An antibody at this site on a PemK/MazF family toxin, from a type II toxin-antitoxin system, faces a mixed surface. Acidic side chains, which are costly to strip of water, lie near loops bearing aliphatic and aromatic groups. All structures and binding effects here are model predictions, and experiments might show otherwise.

Target: MDLQRYDVIKAKIKYQGEGSVQTKERPYVIVSNPIGTKHATIITVMPLTSKIKKTNMPVHGCLEANGENGLQLYSMVMGEQIITISKTEVMEKLGTIICKEDRRMIDQTCFNGLFFGTGYRLEEGTTCI

Starting antibody Fv: VH: QVQLQESGPGLVKPSETLSLTCTVSGFSIIGANWHWVRQAPGKGLEWLGVIINKGNTEYNTPFTSRLTISVDTSKNQFSLKLSSVTAADTAVYYCARGRHGAFIHWGQGTLVTVSS VL: EIVLTQSPDFQSVTPKEKVTITCRASQSVGTNLHWYQQKPDQSPKLLIKHASTLESGIPSRFSGSGSGTDFTLTINSLEAEDAATYYCQQSFQSPLTFGQGTKLEIK

Modelled complex:
């Protein structure tokens, strides 16, 4: 499966806390750099949810559903929940984010998830609405 | 091409509920965020609130107790109800599609007059 | 809530001249600032998004600049059809807010 930055994928990840293994399927957007995403066995992803909460948070971004990205519902991307997964955990490619404005929002959300409050800045901000 | 069209009564009595519907064509309503904005005669624009997907809403502070925005996915429509209206609620009401914070598509607007 | 203050409230302008309208935010909004044109009896029309990006189909005589708290809409060579009211709007945080508007008339 050929994967690239800004692909929207469905993956099932293993448990990341205490107790039992969690096997829930979930959409993710790939945010690892293009070279690493093409060649490495691992990728870095941000989860998507259709349960929209806390629209004024800089670590969240919002994404319209369309035929290119393969989403069915307006979705929030969560930059505070960046994870690294194996390419073998990718079940399906749903689509790709094509729109330049949407890509900028993904990049800003990823940046804010790692750097918010550190004093480093990107040139742009976004809101979820 | 996405089109939005407001509909509803143009005259509402004081203390009653103002009710409007926005019909969306050319785009699925559950894939985006949808807003109500109003403009009193001769005045500026005022954001009322937003609905996302099937029921996630945010309302501008003065309206939190009076405003309800809802969606009917089967008709591809979203609606506004504003209770206990007064003459101050007389305005042109617009529905709009939001995208990255901007209002990229607007309905043509409908005037609602609150009068006895 | 973020208050947007436009200047001037009103301007009468000769065709072909350059027009500048400013919008000042009460706190930083980054580049989350958008400009609309509204002609009499019409709905608003998006001109500029994210401070400086021209919306598709808008004439190139319109431009926007600024970031943070100070923003400018420029009409480089005014045409008669540009007589309208112009609004800025921020989307940095909810509630979304508009400036009070700037009315342009043609001399």
């Amino acid at each position: 499966m050929d994967l690239q930055r800004y692909d929207v994928i469905k993956a099932k990840i293993k448990y990341q806390g205490e107790g039992s293994v969690q096997t829930k399927e979930r959409p993710y957007v790939i945010v690892s750099n293009p070279i690493g995403t093409k060649h490495a066995t691992i990728i870095t992803v941000m989860p998507l949810t259709s349960k929209i909460k806390k629209t004024n948070m800089p670590v969240h971004g919002c994404l319209e559903a369309n035929g290119e990205n393969g989403l069915q519902l307006y979705s929030m991307v969560m930059g505070e929940q960046i994870i690294t997964i194996s390419k073998t955990e990718v079940m399906e490619k749903l689509g790709t984010i094509i729109c330049k404005e949407d890509r900028r929002m993904i990049d800003q959300t990823c940046f804010n998830g790692l750097f918010f409050g550190t004093g480093y800045r990107l040139e742009e901000g976004t809101t979820c609405i | 091409q996405v089109q939005l069209q407001e509909s509803g009564p143009g005259l509402v009595k004081p203390s009653e509920t103002l009710s409007l519907t926005c019909t969306v064509s050319g785009f699925s309503i559950i894939g985006a965020n949808w807003h109500w904005v109003r403009q009193a005669p001769g005045k500026g624009l005022e954001w009322l609130g937003v609905i996302i997907n099937k029921g996630n809403t945010e309302y501008n502070t003065p309206f939190t107790s009076r405003l309800t925005i809802s969606v009917d996915t089967s008709k591809n429509q979203f609606s506004l109800k504003l209770s206990s209206v007064t003459a101050a609620d007389t305005a042109v009401y617009y529905c709009a599609r939001g995208r990255h914070g901007a209002f990229i598509h607007w309905g043509q607007g409908t005037l609602v007059t609150v009068s006895s | 809530e973020i208050v947007l203050t436009q200047s001037p409230d009103f301007q009468s302008v000769t065709p072909k001249e350059k027009v500048t309208i400013t919008c000042r935010a009460s706190q930083s909004v980054g580049t989350n600032l958008h400009w609309y044109q509204q002609k009499p009896d019409q709905s608003p029309k998006l001109l500029i998004k994210h401070a400086s990006t021209l919306e598709s189909g808008i004439p190139s005589r319109f431009s926007g600049s600024g970031s943070g708290t100070d923003f400018t809409l420029t009409i480089n060579s005014l045409e008669a059809e540009d007589a309208a009211t112009y609004y800025c709007q921020q989307s940095f945080q909810s509630p979304l807010t508009f400036g009070q508007g700037t009315k342009l008339e043609i001399k």

Binder residues are marked VH or VL and numbered sequentially along each chain. Each trial modifies the reference, the best design so far.

## Trial 1: VH 27 and 99, VL 91

True or false: combining VH F27N, VH R99H and VL S91D would favor binding.

Result: False; predicted binding weakens. In the reference, VH R99 in CDR-H3 forms salt bridges with target E64 and D102, while VH F27 and VL S91 only graze the target. The variant cannot be placed reliably, and no single change can be blamed.

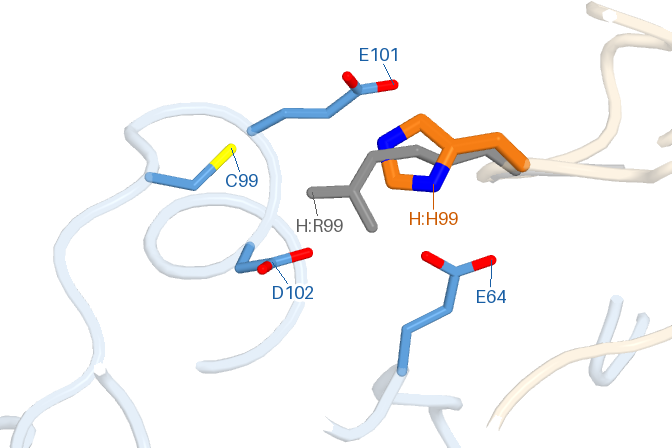
VH R99H near target E64, E101 and D102, with the old side chain gray, the new one orange and target residues blue. The close-ups each come from a single predicted structure, whose polar contacts are dashed; the text follows the consensus of the predictions, so the two can differ.

## Trial 2: VH 100

What does VH H100T do to target engagement?

Result: Engagement is expected to weaken. This CDR-H3 histidine rests against target helix residues E101, D102 and M105, and hydrogen-bonds to D102. The variant's pose is uncertain, but threonine may be too short to do both jobs.

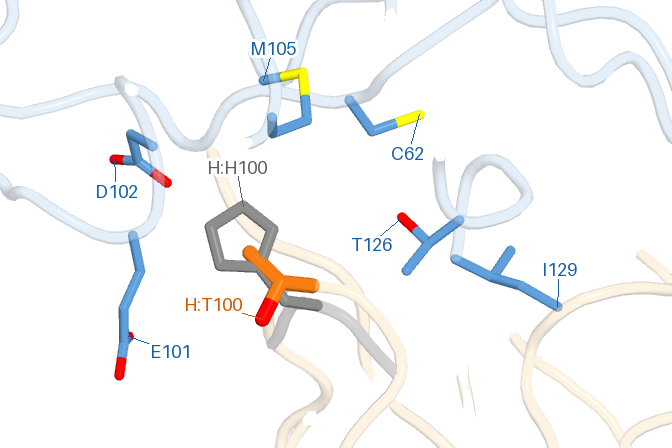
VH H100T near target E101, D102 and M105.

## Trial 3: VL 94

Does the VL S94G variant gain or lose affinity?

Result: Neither; predicted affinity is about the same, so serine stays. Its backbone hydrogen bond from CDR-L3 to target N56 fades to a glancing contact, suggesting that the bond contributes little.

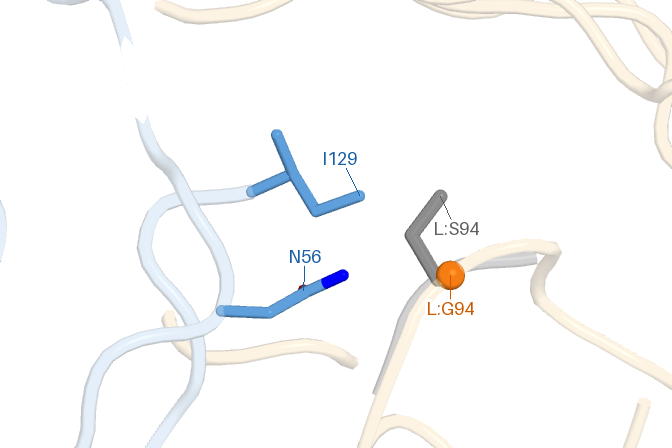
VL S94G near target N56 and I129.

## Trial 4: VH 33

True or false: VH N33E would favor binding.

Result: True in the model, and this becomes the reference. The CDR-H1 residue still packs against and hydrogen-bonds to target Y74, but leaves target I129. A carboxylate may accept the tyrosine's hydrogen bond more strongly than an amide. Elsewhere, VL F92 replaces VL S94 in bonding to target N56, and VH E58 loses its bond to target T55.

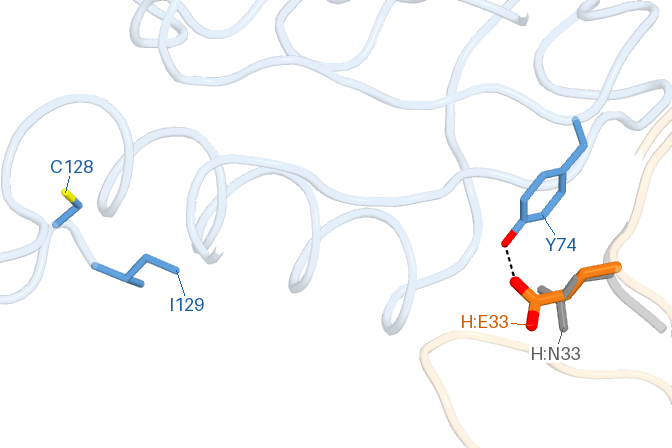
VH N33E near target Y74 and I129.

## Trial 5: VH 27 and 31, VL 49

How do VH F27K, VH G31W and VL K49N together affect engagement?

Result: Modelled engagement weakens. In the reference, VH F27 lies against target E64, VH G31 bonds backbone to backbone with target A65, and framework residue VL K49 pairs with target E101. Losing that salt bridge could matter, but the changes are not separated and no dependable pose emerges.

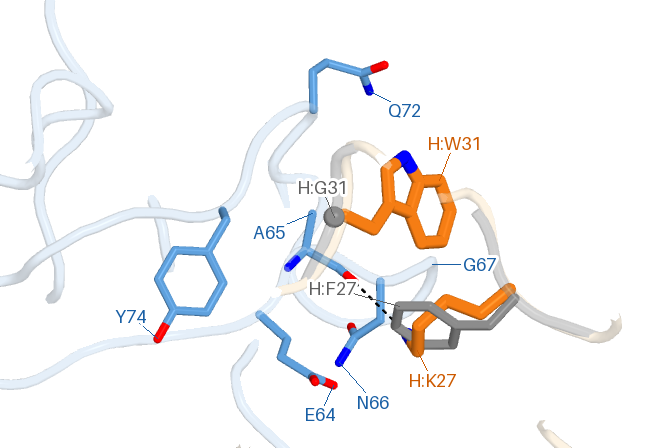
VH G31W and F27K near target E64, A65 and Q72.

## Trial 6: VH 30

Does affinity rise or fall with VH I30L?

Result: Predicted affinity rises, and the change is kept. Both isomers contact target L73 from CDR-H1 and share a backbone hydrogen bond with target Y74, so local contacts do not explain the gain. A small shift may contribute: VH E33 gains a salt bridge with target K54, although VH I52 and N53 lose some packing.

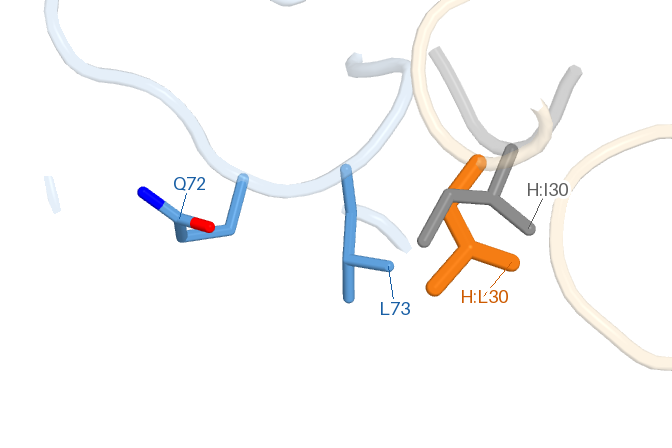
VH I30L near target Q72 and L73.

## Trial 7: VH 31 and 32, VL 92

True or false: combining VH G31I, VH A32N and VL F92H would favor binding.

Result: False; computed binding is far weaker. In the reference, these positions meet target A65, E64 and N56, respectively. Enlarging adjacent CDR-H1 residues might distort the loop, but there is no reliable pose to confirm this or to clear the VL change.

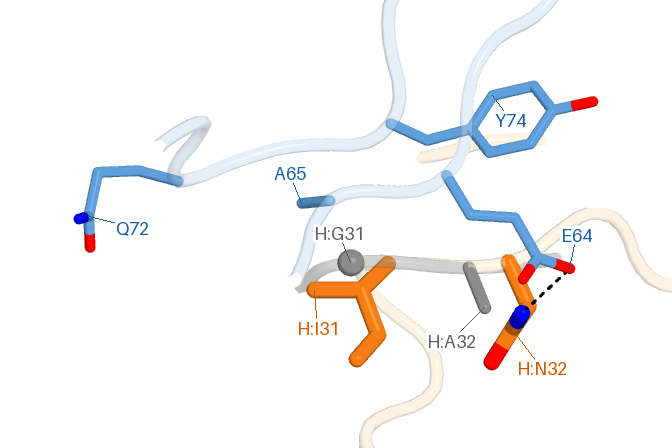
VH G31I and A32N near target E64 and A65.

## Trial 8: VH 27, 58 and 97

What happens to engagement with VH F27V, E58L and R97M?

Result: It is predicted to fall sharply. Methionine cannot reproduce the salt bridge from VH R97 to target E64, and valine lacks the ring that VH F27 lays against target E64 and N66. VH E58 only brushes target K54. Either of the first two losses could contribute, though the variant's placement is unresolved.

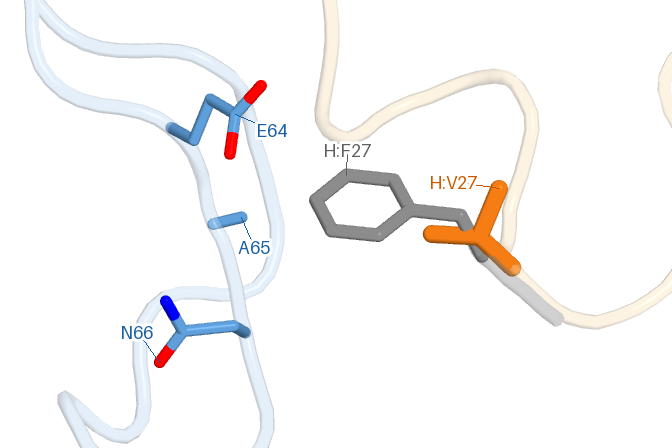
VH F27V near target E64, A65 and N66.

## Trial 9: VL 92

Does VL F92L gain or lose affinity?

Result: Neither, in the model, so phenylalanine stays. Leucine gives up packing against target N56 but keeps the backbone hydrogen bond to it. The CDR-L3 ring appears dispensable.

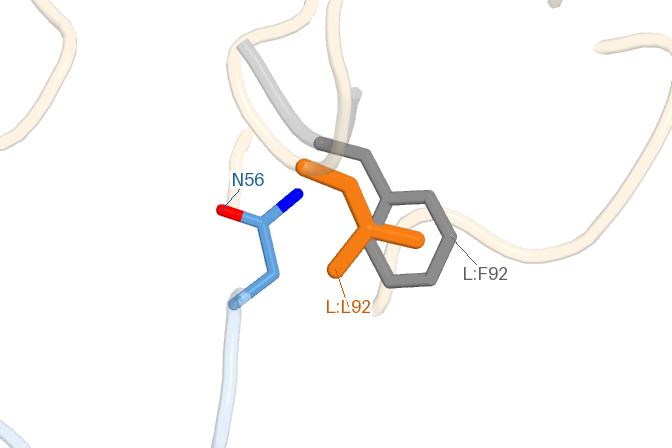
VL F92L near target N56.

## Trial 10: VH 31

True or false: VH G31Y would favor binding.

Result: False; predicted binding is essentially unaffected, and glycine stays. Tyrosine preserves the backbone bond to target A65 and adds packing against target A65 and Q72, so a large residue can fit. VH F27 loses its packing against target E64, perhaps offsetting the additions.

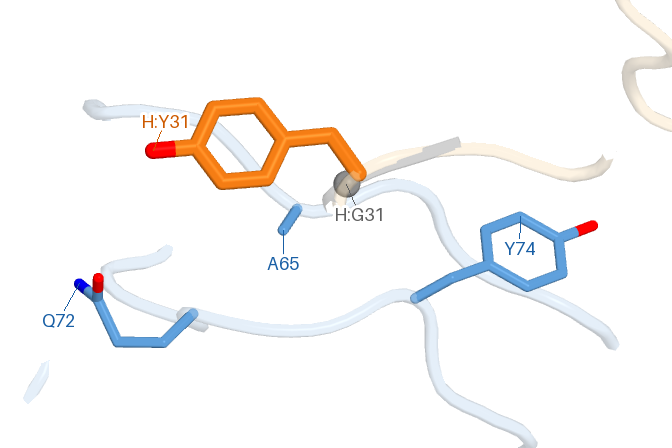
VH G31Y near target A65, Q72 and Y74.

## Trial 11: Leucine at VH 52

How does VH I52L affect engagement?

Result: Little change is expected, and the reference stands. This CDR-H2 side chain keeps contact with target Y74 and trades target K54 for target I52, apparently an even exchange between similar hydrophobic isomers.

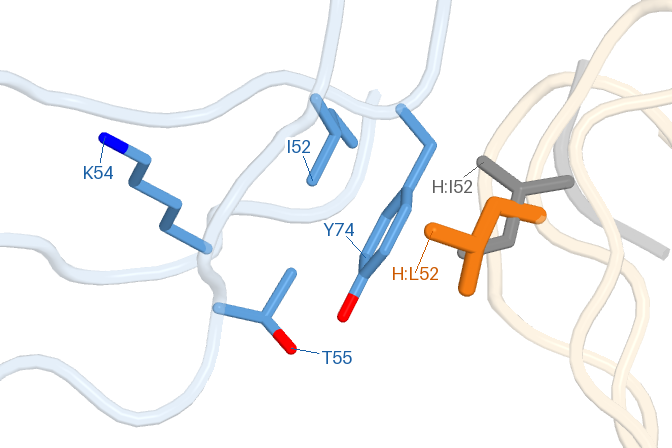
VH I52L near target I52, K54 and Y74.

## Trial 12: VH 27

Does the VH F27Q variant gain or lose affinity?

Result: It loses predicted affinity. The CDR-H1 phenylalanine lies against target E64 and N66, whereas glutamine only skims E64 and A65. The bridge from VH E33 to target K54 also disappears. The ring may provide packing and loop support that a flexible amide cannot.

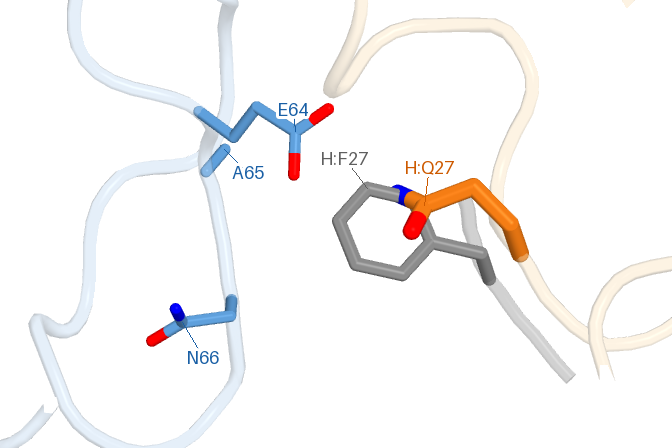
VH F27Q near target E64, A65 and N66.

## Trial 13: VH 97

True or false: VH R97K would favor binding.

Result: False; modelled binding holds about level, and arginine stays. Lysine maintains the CDR-H3 salt bridge to target E64, suggesting that positive charge matters more here than shape.

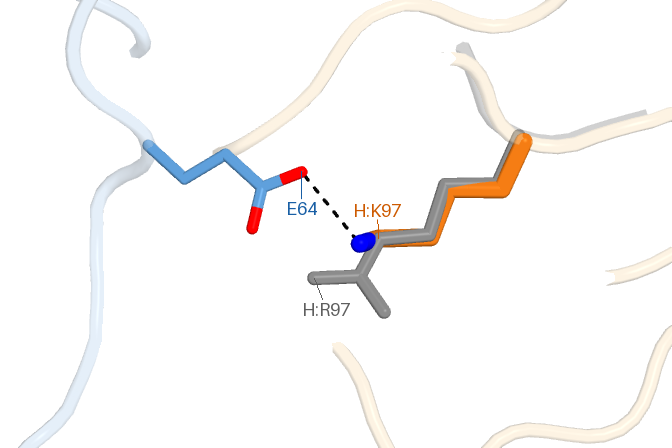
VH R97K near target E64.

## Trial 14: Tyrosine at VH 52

What is the consequence of VH I52Y for engagement?

Result: Predicted engagement strengthens, making this the reference. Isoleucine touches target K54 and Y74, while tyrosine spans target I52, T55 and Y74. Its broader surface may outweigh the loss of the VH E33 salt bridge and the VL F92 hydrogen bond.

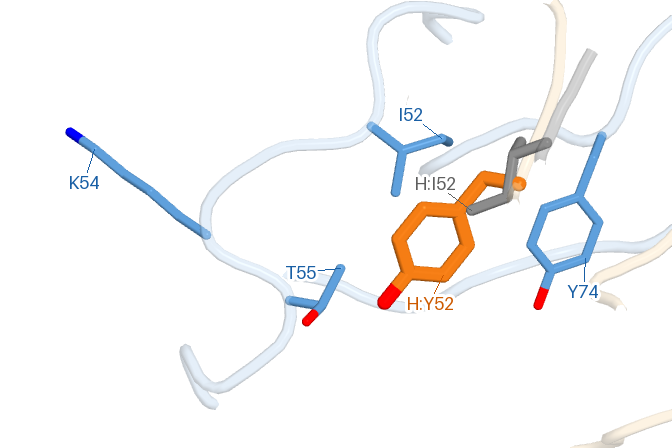
VH I52Y near target I52, T55 and Y74.

## Trial 15: VH 52, 98 and 99

Does affinity rise or fall with VH Y52L, G98N and R99H together?

Result: Computed affinity rises, and all three are carried forward. VH L52 keeps target I52 and Y74 but releases T55, and VH N98, like glycine, hardly reaches target E64. VH H99 still packs against target E64, with hydrogen bonds to target E101 and D102 replacing arginine's salt bridges to all three acids. These contacts do not readily explain the gain, and no change earns individual credit. VH R99H also appears in trial 1, so a losing combination need not condemn each member.

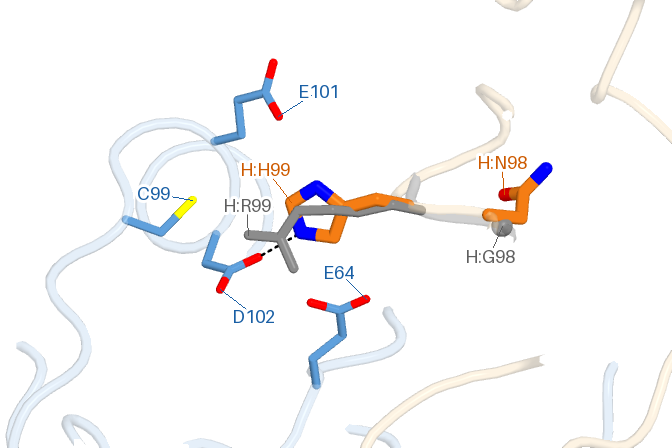
VH R99H and G98N near target E64, E101 and D102.

## Trial 16: VH 56

True or false: VH N56I would favor binding.

Result: False; expected binding is much the same, so asparagine stays. Isoleucine gives up the CDR-H2 hydrogen bond to the backbone of target I52. That bond may be minor, or new packing of VH F27 against target N66 may compensate.

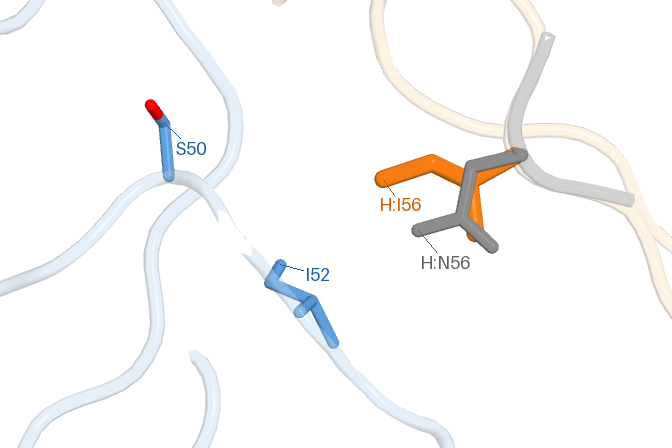
VH N56I near target S50 and I52.

## What this target wants

The best design comes from trial 15. It carries VH I30L, N33E, I52L, G98N and R99H relative to the start, and is predicted to bind far better, with a confidently modelled interface.

Final design: VH: QVQLQESGPGLVKPSETLSLTCTVSGFSILGAEWHWVRQAPGKGLEWLGVILNKGNTEYNTPFTSRLTISVDTSKNQFSLKLSSVTAADTAVYYCARNHHGAFIHWGQGTLVTVSS VL: EIVLTQSPDFQSVTPKEKVTITCRASQSVGTNLHWYQQKPDQSPKLLIKHASTLESGIPSRFSGSGSGTDFTLTINSLEAEDAATYYCQQSFQSPLTFGQGTKLEIK

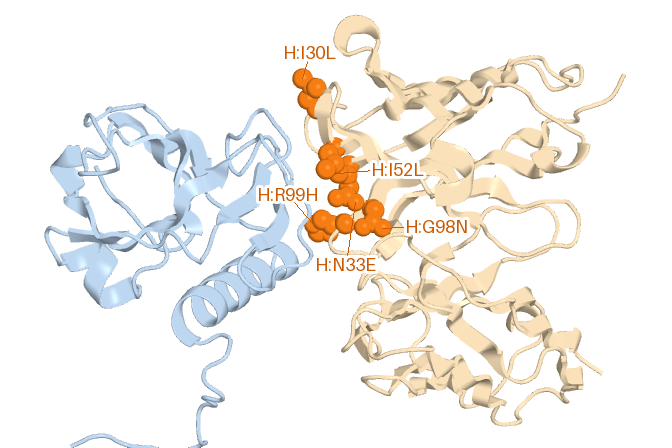
The whole final complex, with the target pale blue, the binder pale orange and side chains that differ from the start as orange spheres.

The predictions favor an interface carried mainly by VH. Around target L73 and Y74, they prefer leucine at VH 30, glutamate at VH 33 and a hydrophobic or aromatic residue at VH 52. Target E64 appears to suit a ring at VH 27 and a positive charge at VH 97. The acidic target helix is met by hydrogen-bonding histidines at VH 99 and 100 and by VL K49, though only VH 100 is tested alone.

The predictions argue against glutamine at VH 27 and threonine at VH 100 and, less certainly, against removing the charge at VH 97 or VL 49. The single changes at VH 31, VH 56, VL 92 and VL 94 make little predicted difference, so gaining or losing a contact is not enough to judge a design.